An exposed patch of leucine and proline flanked by acidic side chains posed a mixed chemical problem: a binder had to cover nonpolar surface while leaving carboxylates and backbone groups either paired or solvated. The site belonged to an (S)-ureidoglycine aminohydrolase cupin domain-containing protein from Pseudomonadota, and the binder was an antibody Fv. All structures and outcomes were computed rather than measured, and real binding may differ.

Target: MTIQKFADVTTAELPSLDLPGIDALMKDFATQGTSGAPITFGMFRMSSGEPLAYDYEFDEYKLVLEGEIDVKDESGTTTTFTTGDVIQFAKGDKVVFSSASTGLAFYVAQR

Starting Fv: VH: QVQLVQSGAEVKKPGASVKVSCETSGYDDVFLQFSWVRQAPGHGLEWMGWISTFGGKSNYAQKLQGRVTMTTDTSTSTAYMELRSLRSDDTAVYYCARLDSSRFSLAYWGQGTLVTVSS VL: DIQMTQSPSSVSASVGDRVTITCRASQGNTKRLAWFQHKPGKAPKLLIYAASNLESGVPSRFSGSGSGTDFTLTISSLQPEDFATYYCQQLSSSQFTFGQGTRLEIK

Computed backbone of the complex, before any changes:
Amino acid sequence: MTIQKFADVTTAELPSLDLPGIDALMKDFATQGTSGAPITFGMFRMSSGEPLAYDYEFDEYKLVLEGEIDVKDESGTTTTFTTGDVIQFAKGDKVVFSSASTGLAFYVAQR
Amino acid sequence: QVQLVQSGAEVKKPGASVKVSCETSGYDDVFLQFSWVRQAPGHGLEWMGWISTFGGKSNYAQKLQGRVTMTTDTSTSTAYMELRSLRSDDTAVYYCARLDSSRFSLAYWGQGTLVTVSS
Amino acid sequence: DIQMTQSPSSVSASVGDRVTITCRASQGNTKRLAWFQHKPGKAPKLLIYAASNLESGVPSRFSGSGSGTDFTLTISSLQPEDFATYYCQQLSSSQFTFGQGTRLEIK
């Protein structure tokens, strides 16, 4: 129950997801709310390369901080999110992440 | 549902080559990535390598370098694994499998192809 | 390279027993471990992903735990259809590595 600072998260070095052929970086910085409704925040970078398919098992918001992230939904519709845009994901969503260049996002997920 | 269907069983002589196919279908039109995994009788699963339709990138297990070639045909959503200079200890069931990125694992598997190498 | 060591190599147990299989990774990378069930003549079947998440359609008697280098698959009440070989799998450095397998035999 203490205010805590997580400095410089937008410039932090992010580890690779280490998925073959996919250029994606991600780090969870902290989780709180251990009473059965946890909330985790982190940073995600998607770069050009093989797209990243992802099946959501939790609710999440991403805020794009720089560049662009493309998200394709199950209908086949691709939406481009750029700086200042927020992306909503719900448990059960099946999406594909890509970028024509690179995009950086802050996220908060219920997990 | 993602489905992977492999070509039928093969019988080969030592020194020959075999080429196994794996056709995938189901949801998504993303770039496809395939791994090949084999199991010799009495042995565990052995990962052989992967290939991606994105740029044709591949990575082979070190012990198979020089003997294996993996290719893809994106127009038919089919992956191929060719193993050359066959030896009797290459007798195995060969599986193709696809990565599920959200599970960080090979979640989708073909039915397997028995390759028998006998003199 | 990552090496995965399973124990035991085989186990005989009765229906209703609790069975525990362990997997030890030579290097820690805990969130990328999966468990598979493999029956003769069938493709391997994913049971547990990311160390502890139950795959859809897998009976709740299966569970996974562990972190760092030590991981466990537990079957809480063994059923006749659970006769199979079990493998752990890790994804690291863009490569997949399997444990050597644990054969589960039901008396």

Numbering ran sequentially along each chain, with H: and L: marking the heavy and light chains and target residues left unprefixed. Initially, H:Q33, H:W50, L:L91 and L:S94 surrounded P20, while H:L99 and H:F104 covered L19. H:S52 hydrogen-bonded to E50, and H:D29 formed a salt bridge with K72. Each variant was built on the running best, and substitutions were carried forward only where stated.

## Variant 1

With R to L at position L:32 and L to W at position L:91, predicted affinity went down sharply. L:R32 had hydrogen-bonded to the L17 backbone, and L:L91 had rested against P20. No reliable binding pose emerged, so neither substitution could be singled out.

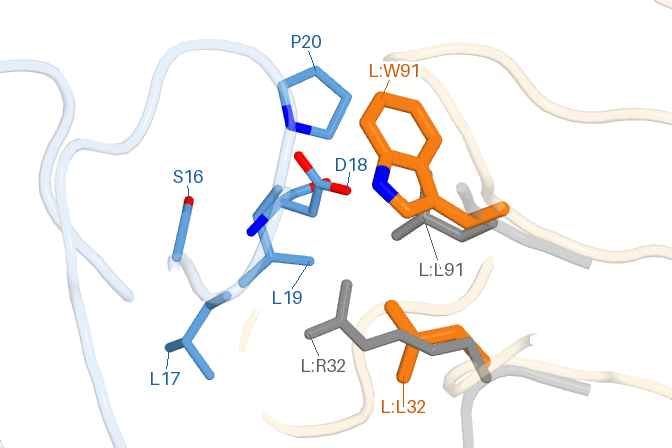
R to L at L:32 and L to W at L:91, overlaid on the earlier pose, with old side chains gray, new ones orange and target residues S16 to P20 blue. In every panel, a dashed line is a polar contact in that particular model; the text follows the consensus of the predictions, so the two can differ.

## Variant 2

The form with R to Q at position H:103 and S to I at position L:94 was predicted to perform far worse than the running best. H:R103 had paired with D55, and L:S94 had touched P20. Removing a positive charge beside acidic residues may have hurt, but the new complex was too uncertain to interpret.

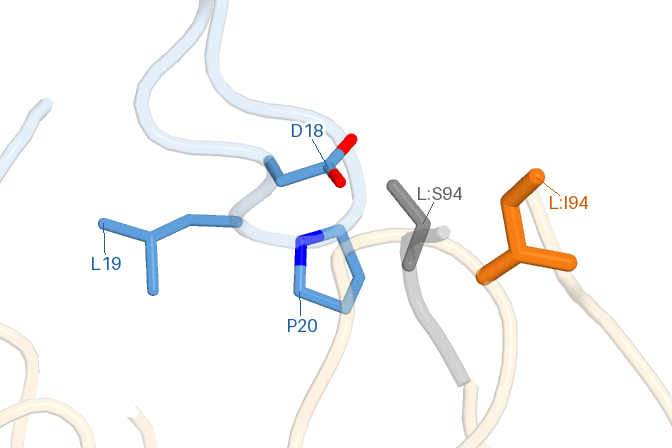
S to I at L:94, overlaid on the earlier pose beside target D18, L19 and P20.

## Variant 3

R to S at position L:32 made predicted binding stronger. This CDR-L1 serine kept neither of the arginine's interactions with L17, but neighbouring L:K31 now lay against that leucine. The smaller residue may have let the loop settle, although the contacts did not clearly explain the gain. The substitution was carried forward.

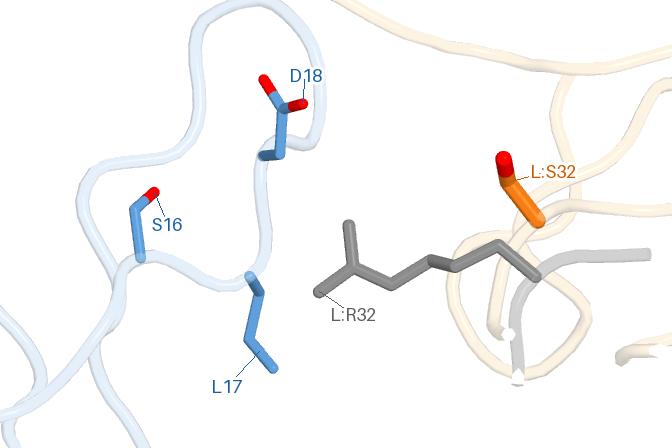
R to S at L:32, near target S16, L17 and D18.

## Variant 4

With F to Y at position H:31 and G to S at position H:55, computed affinity rose greatly. In CDR-H1, phenylalanine had contacted only P51, whereas tyrosine also reached K72 and V96. In CDR-H2, serine offered E50 a hydrogen bond where glycine had made no stable contact, although H:F54 lost G49 and E50. Either added hydroxyl could have contributed, and both substitutions were kept.

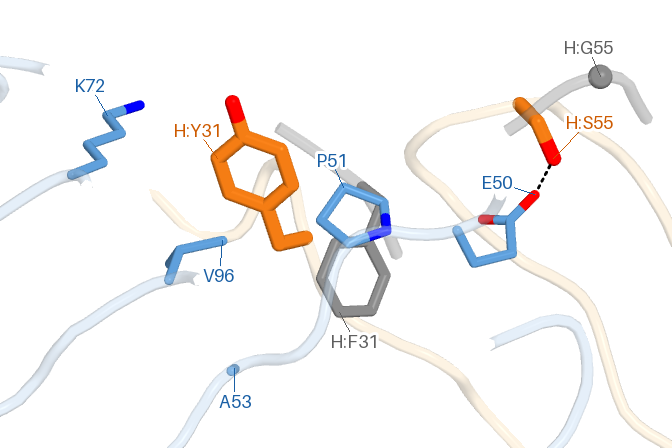
F to Y at H:31 and G to S at H:55, with target E50, P51, K72 and V96.

## Variant 5

The model indicated that S to T at position H:101 weakened the interface. This CDR-H3 serine had only grazed L19, I22, L52 and A53. Threonine pressed against L19 and L52 and hydrogen-bonded to the A53 backbone, but its branched side chain may have crowded the space.

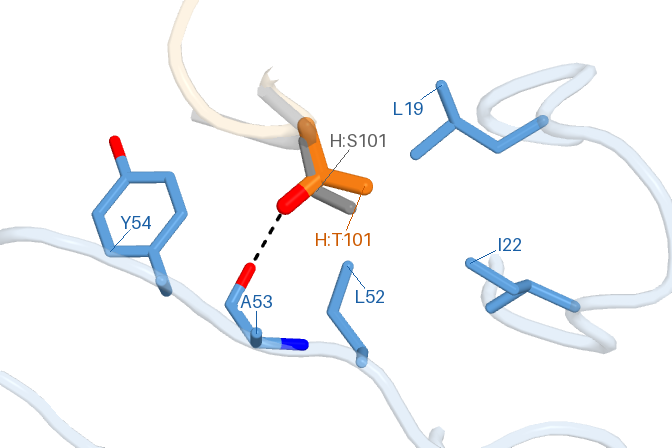
S to T at H:101, among target L19, I22, L52 and A53.

## Variant 6

With Q to I at position H:33 and K to R at position H:57, predicted affinity went down. Isoleucine still touched P20 but could not reproduce glutamine's hydrogen bond to its backbone. Arginine, like lysine, only brushed E50, making the lost bond the likelier cause.

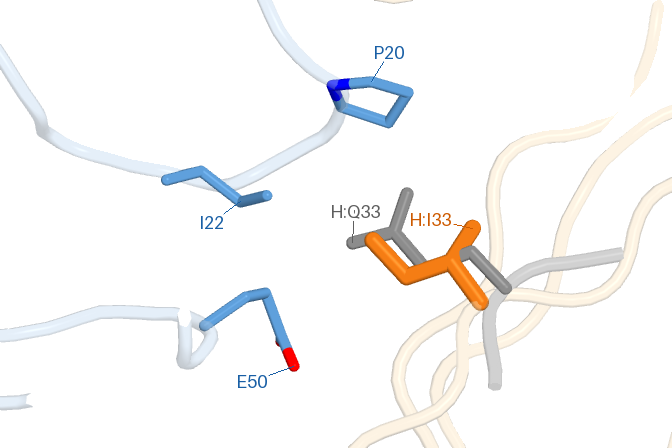
Q to I at H:33, near target P20, I22 and E50.

## Variant 7

The form with S to P at position L:94 performed worse than the running best in the model. Proline largely gave up serine's contact with P20, and H:Q33 also lost packing there, although L:F96 gained some. The rigid ring may have altered how CDR-L3 met the target loop.

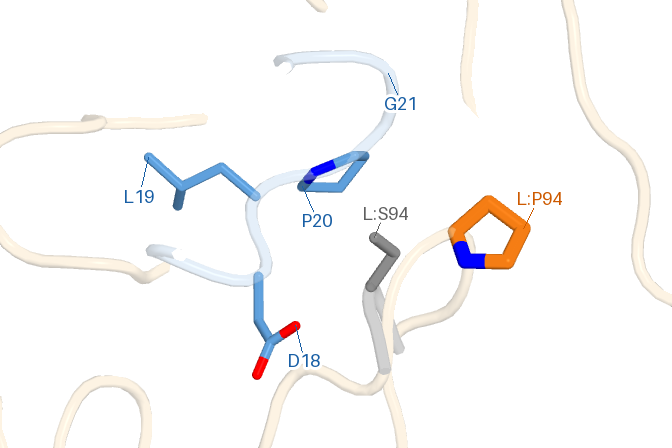
S to P at L:94, beside target residues D18 to G21.

## Variant 8

F to Y at position H:54 with S to Y at position H:101 made predicted binding much weaker. Either ring at H:54 lay against P51. H:Y101 packed against L19 and L52, which serine had only skimmed, again suggesting crowding, though its effect was not isolated.

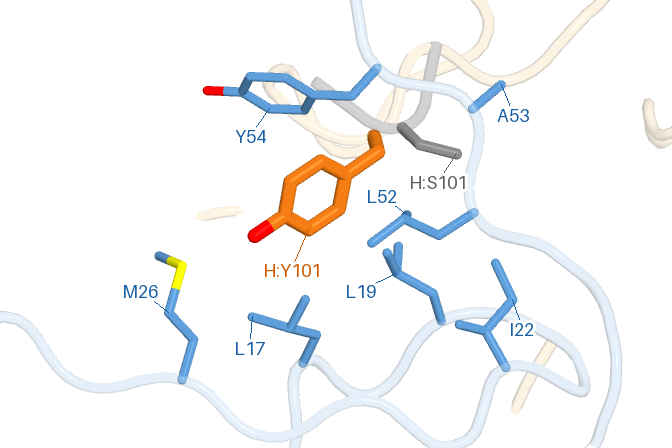
S to Y at H:101, among target L19, I22, M26 and L52.

## Variant 9

With Y to F at position H:31 and S to L at position H:101, expected affinity fell steeply. No dependable pose was obtained. Losing the tyrosine that reached K72 and V96, or adding bulk near L19 and L52, could each have contributed.

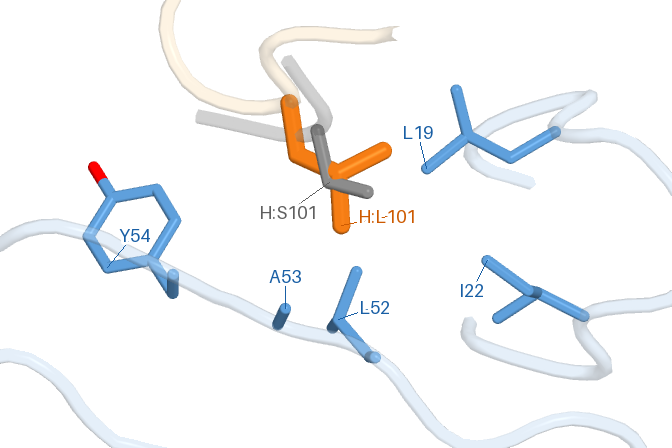
S to L at H:101, with target L19, I22, L52 and A53.

## Variant 10

In the model, W to Y at position H:50 left the interface about as strong as before. Tyrosine retained tryptophan's contact with P20 but lost G21, while H:F54 regained E50. A smaller aromatic ring apparently sufficed to cover the proline. The running best kept tryptophan.

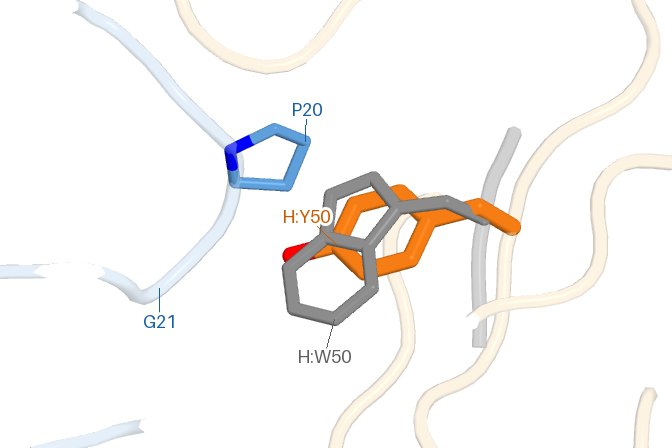
W to Y at H:50, beside target P20 and G21.

## Variant 11

With F to I at position H:54 and F to G at position L:96, predicted affinity dropped. H:I54 lost the ring's contact with P51, while neither residue at L:96 steadily engaged the target. The pose shifted, separating H:Y31 from K72 and L:L91 from L19, and breaking a salt bridge between H:R103 and E57. Either phenylalanine might have helped orient the Fv.

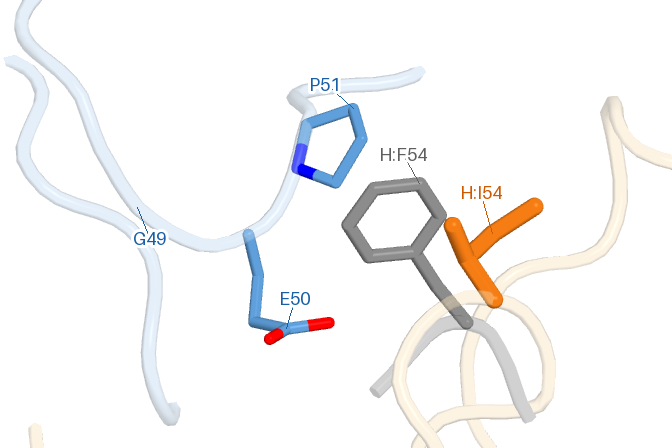
F to I at H:54, beside target G49, E50 and P51.

## Variant 12

The form with Q to I at position H:33 and S to N at position L:93 was predicted to perform worse than the running best. L:N93 gained a backbone hydrogen bond to D18, which serine had scarcely reached. This apparently failed to offset the loss of the hydrogen bond and most packing between H:33 and P20.

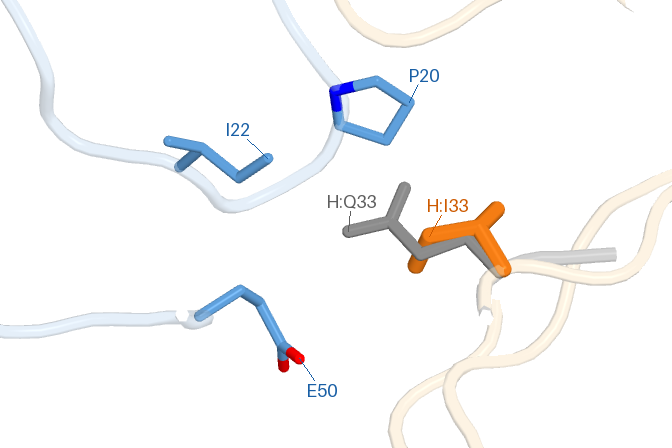
Q to I at H:33, with target P20, I22 and E50.

## Variant 13

S to I at position H:101 with K to Y at position L:31 made modelled binding far weaker. Isoleucine turned light contacts with L19, L52 and A53 into close ones, while tyrosine loosened the contact lysine had made with L17. Both crowding and poorer coverage of L17 were plausible causes.

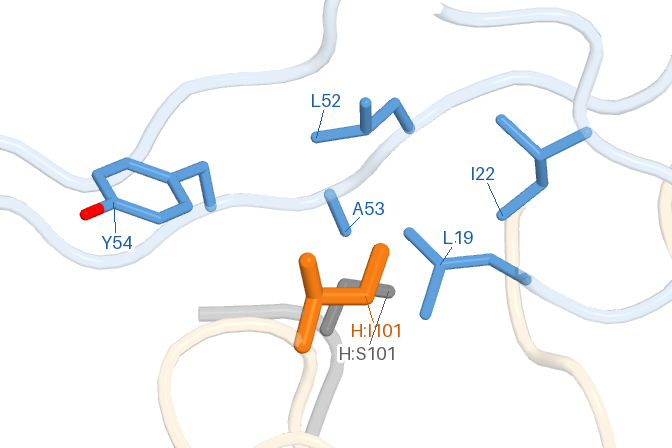
S to I at H:101, among target L19, I22, L52 and A53.

## Variant 14

With K to R at position H:57 and L to I at position L:33, predicted affinity rose. H:R57 formed a salt bridge with E50, which lysine had only brushed, and L:S94 gained a backbone-to-backbone hydrogen bond with D18. Neither residue at L:33 steadily contacted the target. The bridge probably helped, but arginine had not formed it in variant 6, and an indirect role for L:I33 remained possible. Both substitutions were carried forward.

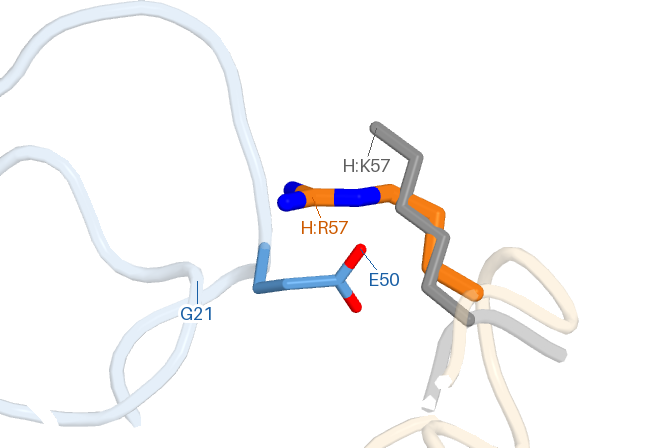
K to R at H:57, with target G21 and E50.

## Variant 15

The model indicated that Q to I at position H:33, on its own, greatly weakened the interface. The hydrogen bond to the P20 backbone vanished, little packing remained, and L:S94 lost its contacts with D18 and P20. This supported the inference from variants 6 and 12 that glutamine's amide anchored the target loop.

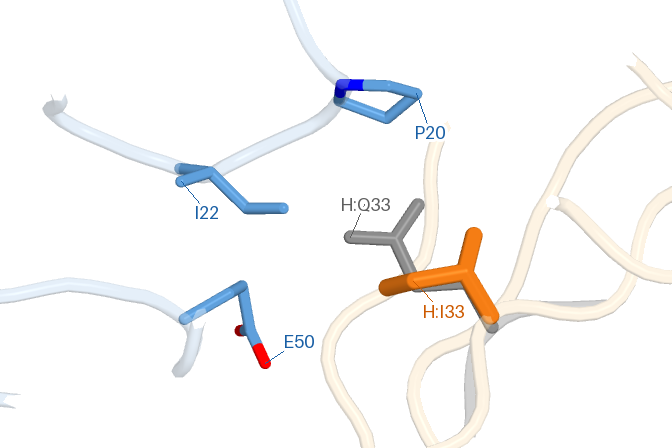
Q to I at H:33, alongside target P20, I22 and E50.

## Final design and site preferences

Variant 14 was the best overall, with a confidently modelled interface and far better predicted binding than the start. It differed by H:Y31, H:S55, H:R57, L:S32 and L:I33.

Final Fv: VH: QVQLVQSGAEVKKPGASVKVSCETSGYDDVYLQFSWVRQAPGHGLEWMGWISTFSGRSNYAQKLQGRVTMTTDTSTSTAYMELRSLRSDDTAVYYCARLDSSRFSLAYWGQGTLVTVSS VL: DIQMTQSPSSVSASVGDRVTITCRASQGNTKSIAWFQHKPGKAPKLLIYAASNLESGVPSRFSGSGSGTDFTLTISSLQPEDFATYYCQQLSSSQFTFGQGTRLEIK

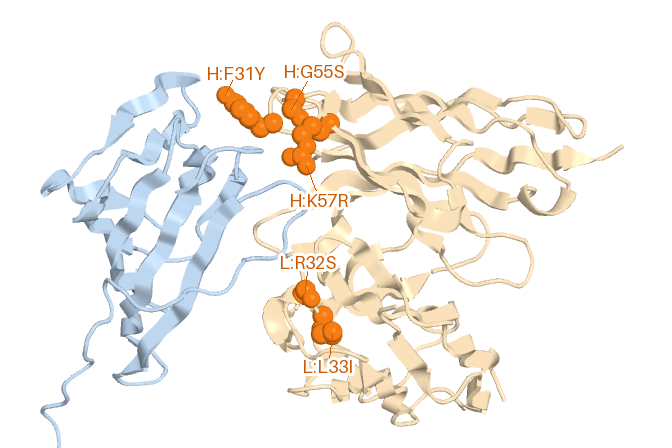
The final complex, with the target pale blue, the binder pale orange and side chains that differ from the start as orange spheres.

The predictions favored a binder that enclosed P20 with a hydrogen-bonding glutamine at H:33 and an aromatic ring at H:50, while H:L99, H:F104, L:L91 and L:K31 covered L17 and L19 between them. In the best design, E50 had hydroxyl partners at H:52 and H:55 and a positive charge at H:57, H:R103 paired with E57, and the rings of H:Y31 and H:F54 covered P51.

Serine was favored at L:32, L:94 and especially H:101, where every variant with a larger residue fared worse despite the nonpolar surroundings. The predictions argued against filling that space, placing proline at L:94, or trading the amide at H:33 for a purely hydrophobic side chain.